# Redesigning an antibody against a bacterial toxin

The target is a toxin from Gammaproteobacteria, or possibly one domain of it. Its binding site combines a helical region and a connecting loop with nearby strands and loops from later in the chain. The binder is an antibody Fv, made of heavy-chain (HC) and light-chain (LC) variable domains.

Target: MRFNVSREALEDLRAIGRYTQKIWGAAQRRKYLNGLDERFRFLATNPLISPLRAEFSPPVRIHHHDSHLIVYLVEDTHITIIRVLHGSMDIEAHLDN

Starting antibody: VH: QVQLVESGGGLIQPGGSLRLSCAVSGFTVSDVAMTWVRQAPGKGLEWVSVIFVDGDTDYADSVVGRFTISRDNSKNTLYLQMNSLRAEDTAVYYCASPDPDRPPAGAFAYWGQGTLVTVSS VL: DIQMTQSPSTLSASVGDRVTITCRASQSISSWLAWYQQKPGKAPKLLIYDASKLQSGVPSRFSGSGSGTEFTLTISSLQPDDFATYYCQQTYDPTPITFGQGTKVDIK

Structure prediction before any mutation:
Amino acid sequence: MRFNVSREALEDLRAIGRYTQKIWGAAQRRKYLNGLDERFRFLATNPLISPLRAEFSPPVRIHHHDSHLIVYLVEDTHITIIRVLHGSMDIEAHLDN
Amino acid sequence: QVQLVESGGGLIQPGGSLRLSCAVSGFTVSDVAMTWVRQAPGKGLEWVSVIFVDGDTDYADSVVGRFTISRDNSKNTLYLQMNSLRAEDTAVYYCASPDPDRPPAGAFAYWGQGTLVTVSS
Amino acid sequence: DIQMTQSPSTLSASVGDRVTITCRASQSISSWLAWYQQKPGKAPKLLIYDASKLQSGVPSRFSGSGSGTEFTLTISSLQPDDFATYYCQQTYDPTPITFGQGTKVDIK
Repeated sequence: MRFNVSREALEDLRAIGRYTQKIWGAAQRRKYLNGLDERFRFLATNPLISPLRAEFSPPVRIHHHDSHLIVYLVEDTHITIIRVLHGSMDIEAHLDN
Repeated sequence: QVQLVESGGGLIQPGGSLRLSCAVSGFTVSDVAMTWVRQAPGKGLEWVSVIFVDGDTDYADSVVGRFTISRDNSKNTLYLQMNSLRAEDTAVYYCASPDPDRPPAGAFAYWGQGTLVTVSS
Repeated sequence: DIQMTQSPSTLSASVGDRVTITCRASQSISSWLAWYQQKPGKAPKLLIYDASKLQSGVPSRFSGSGSGTEFTLTISSLQPDDFATYYCQQTYDPTPITFGQGTKVDIK
């Protein structure tokens, strides 16, 4: 499978990039964002590795990567990265759109 | 083997100046944002200033215009120049940083033991 | 600016007690929260980062939970070494950096 990144997830990634660059600099920002991209490709190849969380509307899958939660949907031909949220963030509050 | 060691504290009269140093071992002082935090006797922790990797700085409202944060890579040292000191500046001053190898965890993994600044007549 | 409010300001507890400390943020900080322990005359020591992740070398009786605006630090079975003051800190905004006012844990 391939992956798509939602508009909201792109904004999440931009915020992560700005924060990381400010505190750790450009090289560490690049390393961390590349790690997330590699994880998205892994999820596209292994889309069912994380359990479906039916308590959310719509139901989503949630995968942990370092300090972030990757929230995604499995669609017919691809996955969609919906959000990249910090740690144990209140997932319901951020998925109400 | 990360170590942060503050120095330069002492007794000073109101209106005086001091320069604090924080000697950094185990990483390069410019590899991660470096922060000063103070604690007045019997009180809580109060942020003072930060210098970011790109050299941008920021200050608490209580010290802006009087304090200047800087760093010197050749000495691997963080500085806090304190001018126009007031009694309310009396505190133990700590330098602190996140782990330079664990972005994006911005919590302060490393702290010095602190240096006491006393401002009194 | 993000204000952090801790409760209680002080508590008394016995060795073996389960201790819970609460930290509230004035706005959502997602999971960008740290907990520190400080003993008299010593620097703060990081216990918990990202709201729930245990710093290396910290005993497993310490745990953190919460997200958004409400967070807790729990000590499952208080030990003599745990009598100290505890601070929360938001790491959501790089500046201003803000701490809770502290919670002192005293021996009963």

All structures and binding effects here are computed, not measured. Numbering is sequential along each chain, rather than following an antibody scheme. Antibody residues are marked HC or LC, and unmarked residues belong to the toxin. Each trial modifies the current lead, the best design so far.

## Trial 1

Problem: HC P103, in CDR-H3, rests against toxin W24 and Q28. For predicted binding, is HC P103W an upgrade or a downgrade?

Solution: A large downgrade, so the starting antibody stays. The variant cannot be placed reliably on the toxin, leaving no contacts to interpret. Tryptophan may be too bulky, and the loop may miss proline's rigidity.

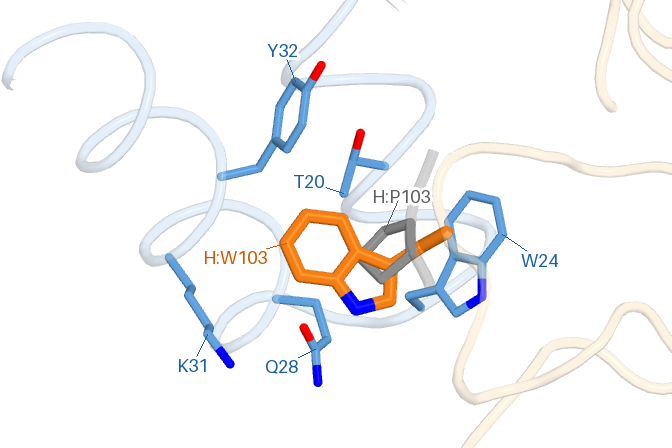
HC P103W with toxin T20, W24, Q28, K31 and Y32, showing the old side chain in gray, the new in orange and the toxin's residues in blue. Here and below, any dashes link polar atoms that lie close in one sampled model; a bond that most other predictions lack is treated as absent in the text.

## Trial 2

Problem: HC G106, also in CDR-H3, only grazes toxin Y19 and W24. Categorise HC G106Y: is it predicted to be affinity-enhancing, affinity-reducing or affinity-neutral?

Solution: Affinity-enhancing, and it becomes the current lead. The tyrosine packs against Y19 and I23. Glycine has no side chain, so the ring probably covers hydrophobic surface that was going unused.

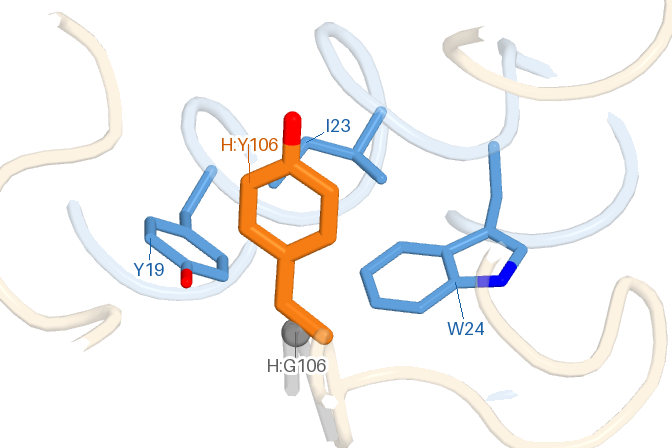
HC G106Y with toxin Y19, I23 and W24.

## Trial 3

Problem: HC P104, in CDR-H3, nestles against toxin Y19, Y32, S67 and H68. Is modelled binding enhanced by HC P104D?

Solution: No, it is greatly diminished, and the replacement is dropped. Aspartate hydrogen-bonds with S67 and still touches Y32, but loses Y19 and H68, while HC P103 leaves T20. The new negative charge also lies near D66. Repulsion and lost aromatic packing likely outweigh the hydrogen bonds.

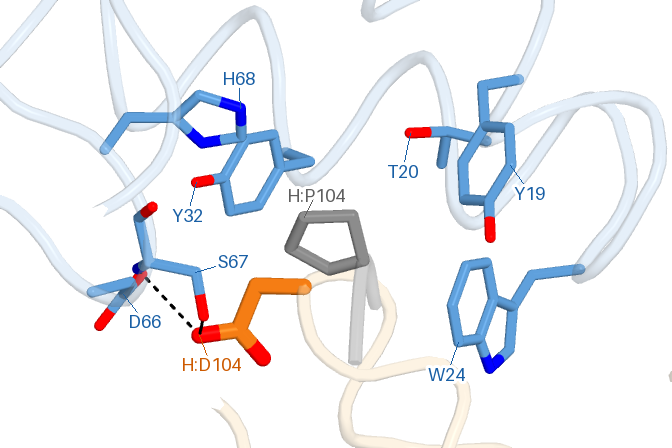
HC P104D with toxin Y19, Y32, D66, S67 and H68.

## Trial 4

Problem: HC P104H puts a different ring against the same Y19, Y32, S67 and H68. How is predicted binding affected?

Solution: Negatively, so proline stays. Histidine keeps Y32 and H68, reaches I16 and hydrogen-bonds to T20, but gives up Y19 and S67. Elsewhere, HC P98 loses W24 and LC S30 loses M89. As with aspartate, polar contacts seem a poor exchange for proline's compact fit.

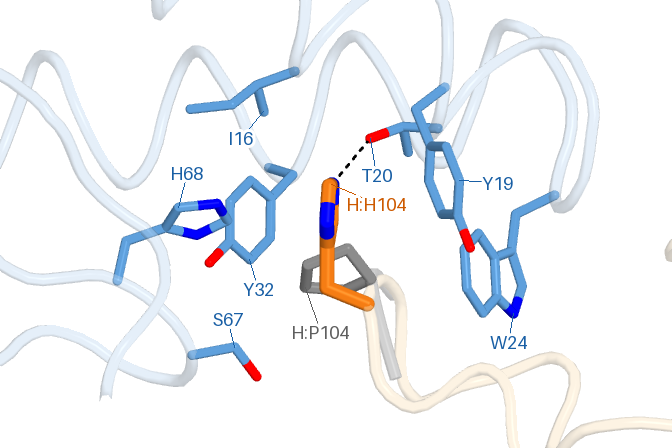
HC P104H with toxin I16, Y19, T20, Y32, S67 and H68.

## Trial 5

Problem: HC Y106 lies against toxin Y19 and I23. Is HC Y106E a computed upgrade or downgrade?

Solution: A steep downgrade, and tyrosine is retained. Glutamate hydrogen-bonds to Y19 and touches W24 but abandons I23, and HC V32 slips off W24. Stripping water from a charged group in such hydrophobic surroundings probably costs more than the bond repays.

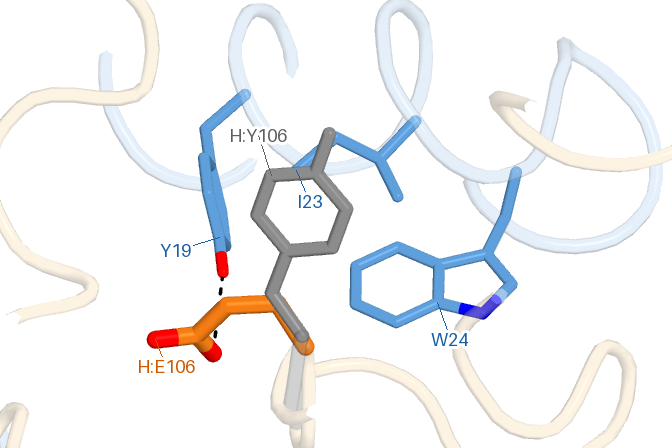
HC Y106E with toxin Y19, I23 and W24.

## Trial 6

Problem: HC P98, near the start of CDR-H3, packs against toxin W24. Does HC P98M enhance, reduce or preserve predicted affinity?

Solution: It reduces it sharply and is discarded. Methionine still meets W24, but HC Y106 trades I23 for W24, HC P103 loses T20 and LC S30 loses M89. These knock-on changes suggest that proline shapes the loop as well as touching the toxin.

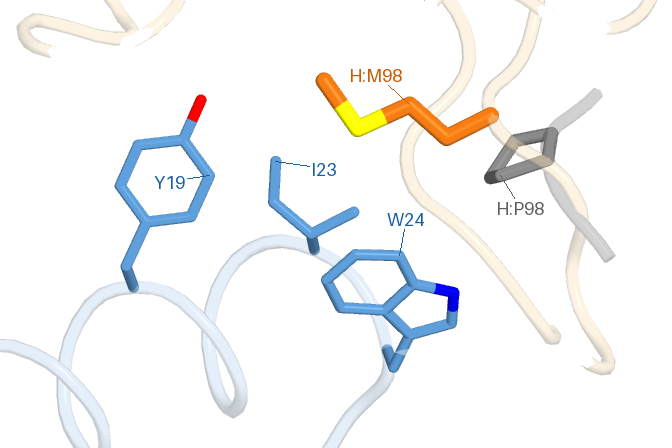
HC P98M with toxin Y19, I23 and W24.

## Trial 7

Problem: In the current lead, HC P103 touches toxin T20, W24 and Q28. Is binding expected to be enhanced by HC P103R?

Solution: No, diminished, so the current lead stands. Arginine hydrogen-bonds to Q28 and extends to Y32 and K31, where it meets another positive charge. HC P98 loses W24, and HC P100 loses its backbone bond to Q28. Repulsion may contribute, but the tryptophan result also points to a need for something small and rigid.

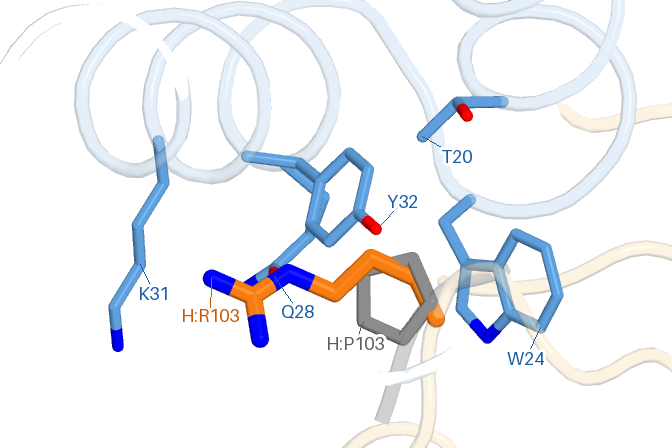
HC P103R with toxin T20, W24, Q28, K31 and Y32.

## Trial 8

Problem: LC S52, in CDR-L2, makes only glancing contact with toxin S88. How does LC S52T affect computed binding?

Solution: It doesn't, really, and serine stays. Threonine is just as marginal a neighbour of S88, so its extra methyl group apparently has little to press against.

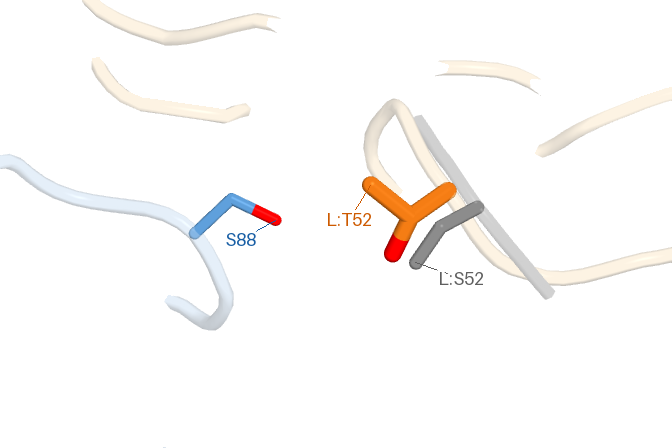
LC S52T with toxin S88.

## Trial 9

Problem: HC A105, in CDR-H3, lightly brushes toxin W24 and S67. For modelled binding, is HC A105Y an upgrade or a downgrade?

Solution: Neither; it is a sideways move and is not kept. Tyrosine packs against D66 and S67 and hydrogen-bonds to the S67 backbone. However, HC P104 loses S67, and LC S30 and LC S31 lose M89 and S88, though the latter picks up G87. Gains and losses seem to cancel.

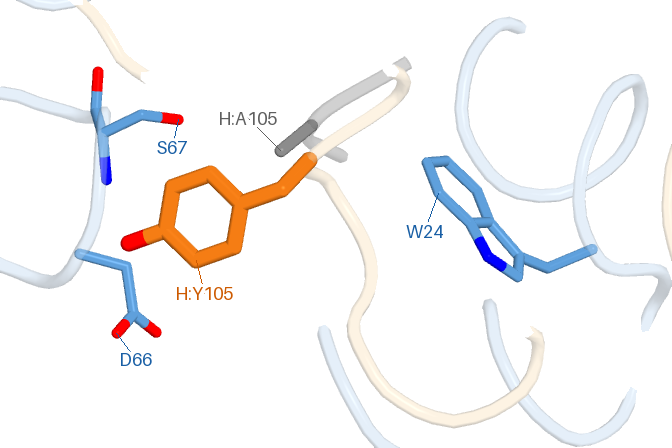
HC A105Y with toxin W24, D66 and S67.

## Trial 10

Problem: HC A105 skims toxin W24 and S67, while LC W32, in CDR-L1, packs against Y19 and H86. Categorise the predicted effect on affinity of HC A105S with LC W32L.

Solution: Affinity-enhancing, and both enter the current lead. Serine remains a faint contact, and leucine keeps H86 but not Y19. LC P94 gains I23, while HC P103 loses T20. These contacts do not clearly explain the gain, and neither replacement can be credited alone.

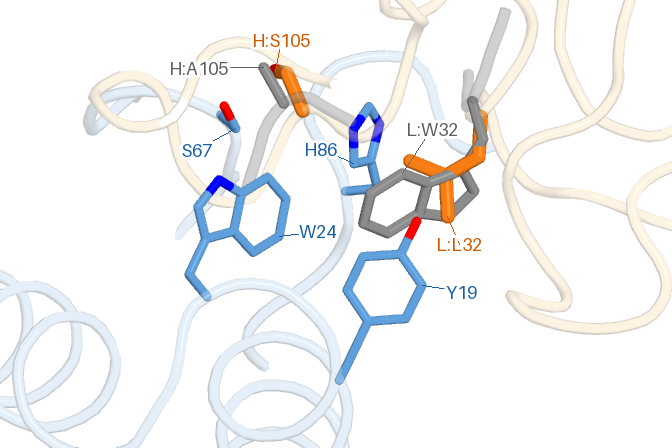
LC W32L and HC A105S with toxin Y19, W24, S67 and H86.

## Trial 11

Problem: HC F52, in CDR-H2, leans on toxin K22, and the backbone of HC P100, in CDR-H3, hydrogen-bonds to Q28. Is predicted binding enhanced by HC F52L with HC P100D?

Solution: No, severely diminished, and both are dropped. No dependable bound arrangement emerges. Losing the aromatic face against lysine, loosening CDR-H3, or both could be responsible.

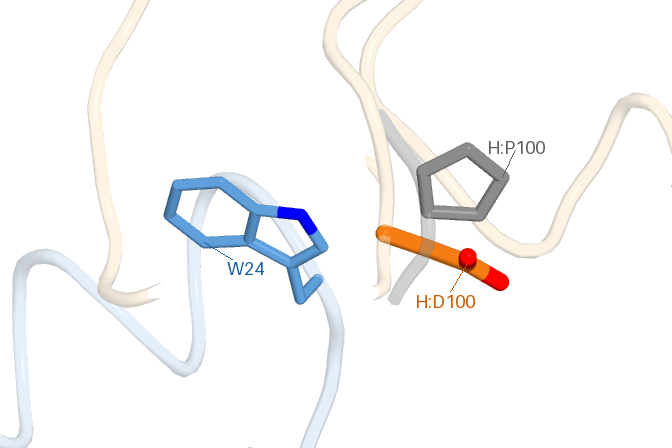
HC P100D near toxin W24, with the variant laid onto the earlier design's pose.

## Trial 12

Problem: HC D56, in CDR-H2, forms a salt bridge with toxin K22, and LC P94, in CDR-L3, contacts Y19 and I23. How is modelled binding affected by HC D56A with LC P94K?

Solution: Very negatively, so neither is kept. Neither new residue holds a stable contact, and the antibody shifts, with HC V53 taking over the backbone bond to I23 from HC A33. A charge pair and a hydrophobic contact disappear together, so their shares of the loss are unknown.

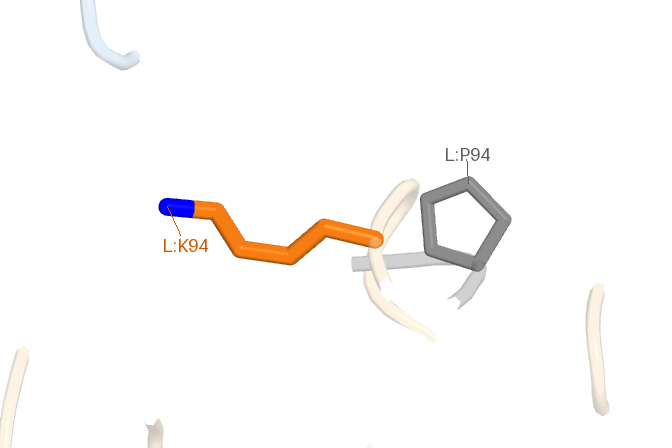
LC P94K, with the old binder laid onto the new pose and no toxin residue close enough to draw.

## Trial 13

Problem: HC F52 rests against toxin K22. Is HC F52W a predicted upgrade or downgrade?

Solution: Neither, and phenylalanine stays. The larger ring keeps K22 and adds I23, but HC D54 and HC D56 lose their salt bridges to K22, and LC P94 loses I23. The extra packing plausibly just offsets what it displaces.

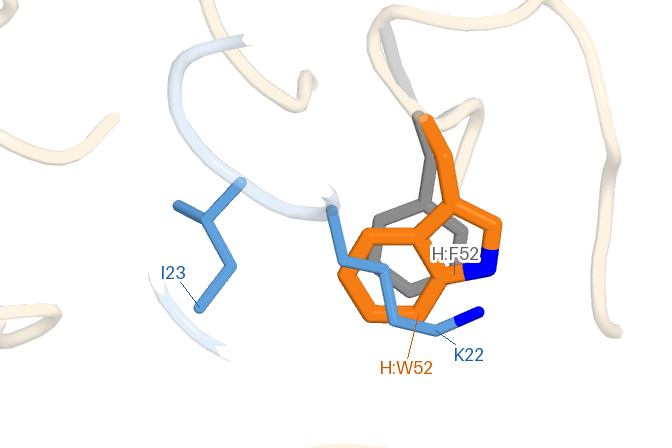
HC F52W with toxin K22 and I23.

## Trial 14

Problem: LC L32 packs against toxin H86, while LC S52 now has no consistent contact. Is LC L32M with LC S52T expected to enhance, reduce or preserve affinity?

Solution: To enhance it, and both join the current lead. Methionine holds H86 and recovers Y19, perhaps because its flexible, unbranched chain can settle against both rings. Threonine makes no lasting contact and was neutral alone in an earlier design, so methionine is the likelier contributor.

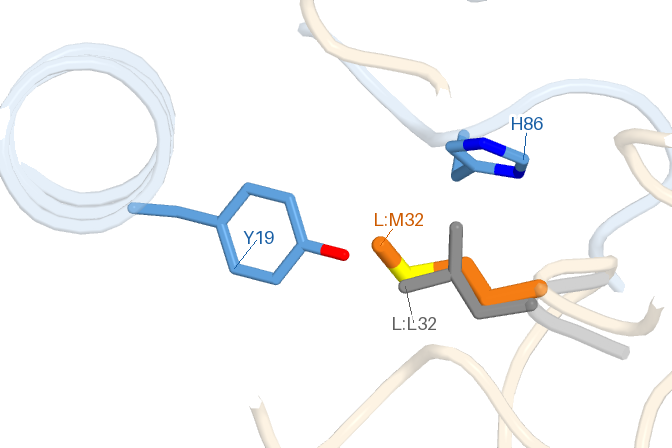
LC L32M with toxin Y19 and H86.

## Trial 15

Problem: HC A33, in CDR-H1, packs against toxin I23 and shares a backbone hydrogen bond with it. LC D50, in CDR-L2, hydrogen-bonds to S67 and touches H86. Is computed binding enhanced by HC A33V with LC D50Y?

Solution: No, greatly diminished, and both are discarded. The antibody shifts: valine meets W24 instead of I23, and tyrosine meets D66 instead of S67 and H86. HC V32 loses I23 and W24, and HC F52 moves from K22 to I23. Either larger side chain could be crowding the interface.

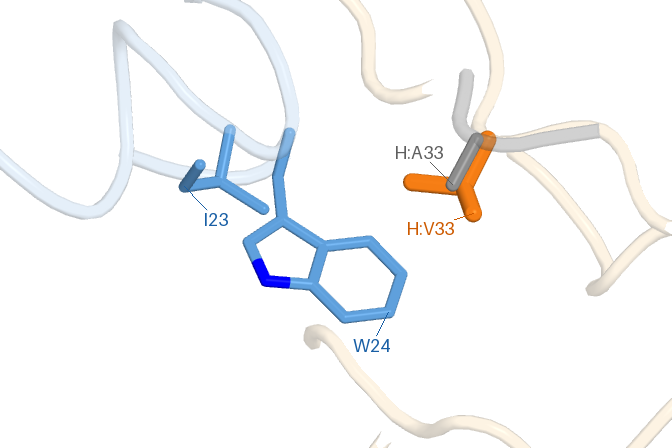
HC A33V with toxin I23 and W24, the old binder laid onto the new pose.

## Trial 16

Problem: HC P104 now packs against toxin Y19, Y32 and S67, and LC D50 engages S67 and H86. How do HC P104Q and LC D50Q together affect predicted binding?

Solution: Very negatively, leaving the current lead unchanged. LC Q50 preserves its predecessor's contacts. HC Q104 hydrogen-bonds to T20 but loses Y19, while the bonds from HC P100 to Q28 and HC S105 to S67 vanish. Earlier trials make the lost proline the main suspect, though removing the LC charge may also matter.

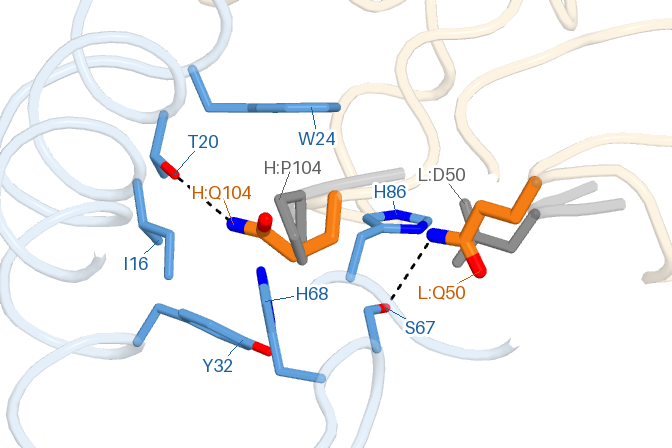
HC P104Q and LC D50Q with toxin T20, Y32, S67, H68 and H86.

## Trial 17

Problem: HC A33 meets toxin I23 through packing and a backbone hydrogen bond. For modelled binding, is HC A33L an upgrade or a downgrade?

Solution: A large downgrade, so alanine stays. Leucine preserves both interactions, and HC D101 gains a hydrogen bond to Q28. Yet HC P98 loses W24, and LC P94 loses Y19 and I23. The added bulk probably pushes neighbouring loops out of place, which would also fit the valine variant.

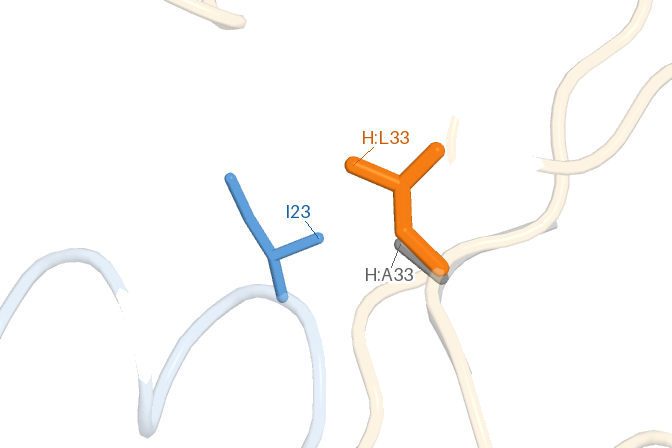
HC A33L with toxin I23.

## The resulting design

The best design comes from trial 14 and carries HC A105S, HC G106Y, LC W32M and LC S52T. Its interface is modelled with confidence, and it is predicted to bind far better than the starting antibody.

Final antibody: VH: QVQLVESGGGLIQPGGSLRLSCAVSGFTVSDVAMTWVRQAPGKGLEWVSVIFVDGDTDYADSVVGRFTISRDNSKNTLYLQMNSLRAEDTAVYYCASPDPDRPPSYAFAYWGQGTLVTVSS VL: DIQMTQSPSTLSASVGDRVTITCRASQSISSMLAWYQQKPGKAPKLLIYDATKLQSGVPSRFSGSGSGTEFTLTISSLQPDDFATYYCQQTYDPTPITFGQGTKVDIK

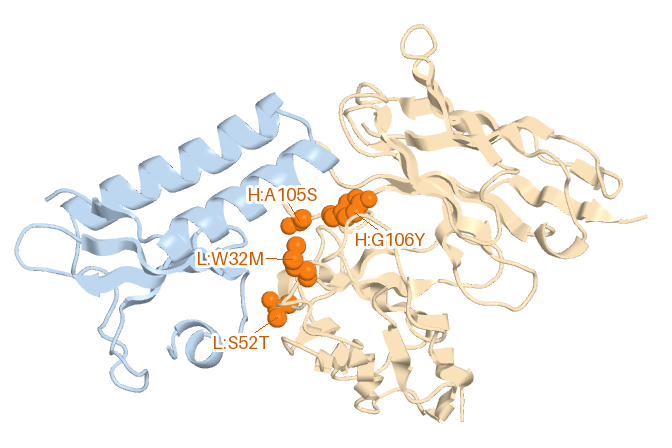
The whole final complex, with the toxin pale blue, the antibody pale orange and side chains that differ from the start as orange spheres.

## What this target wants

The predictions favor close hydrophobic packing around toxin Y19, I23 and W24. That means an aromatic ring such as tyrosine at HC 106, a small residue at HC 33 beside the backbone bond to I23, and probably methionine at LC 32 to span Y19 and H86. They also favor keeping prolines at HC 98, HC 103 and HC 104, which appear to shape CDR-H3 against W24, Q28 and Y32.

At toxin K22, the favored design has aromatic HC F52 with acidic HC D54 and HC D56, although tryptophan at HC 52 does about as well without the salt bridges. HC P100, LC D50 and LC P94 are sensible to keep, but were only replaced in pairs. HC 105 and LC 52 look more tolerant.

The predictions argue against added bulk at HC 33 or HC 103, a carboxylate on the hydrophobic patch, and probably like charges beside toxin D66 or K31. Here, a new hydrogen bond is seldom predicted to repay the packing it disrupts.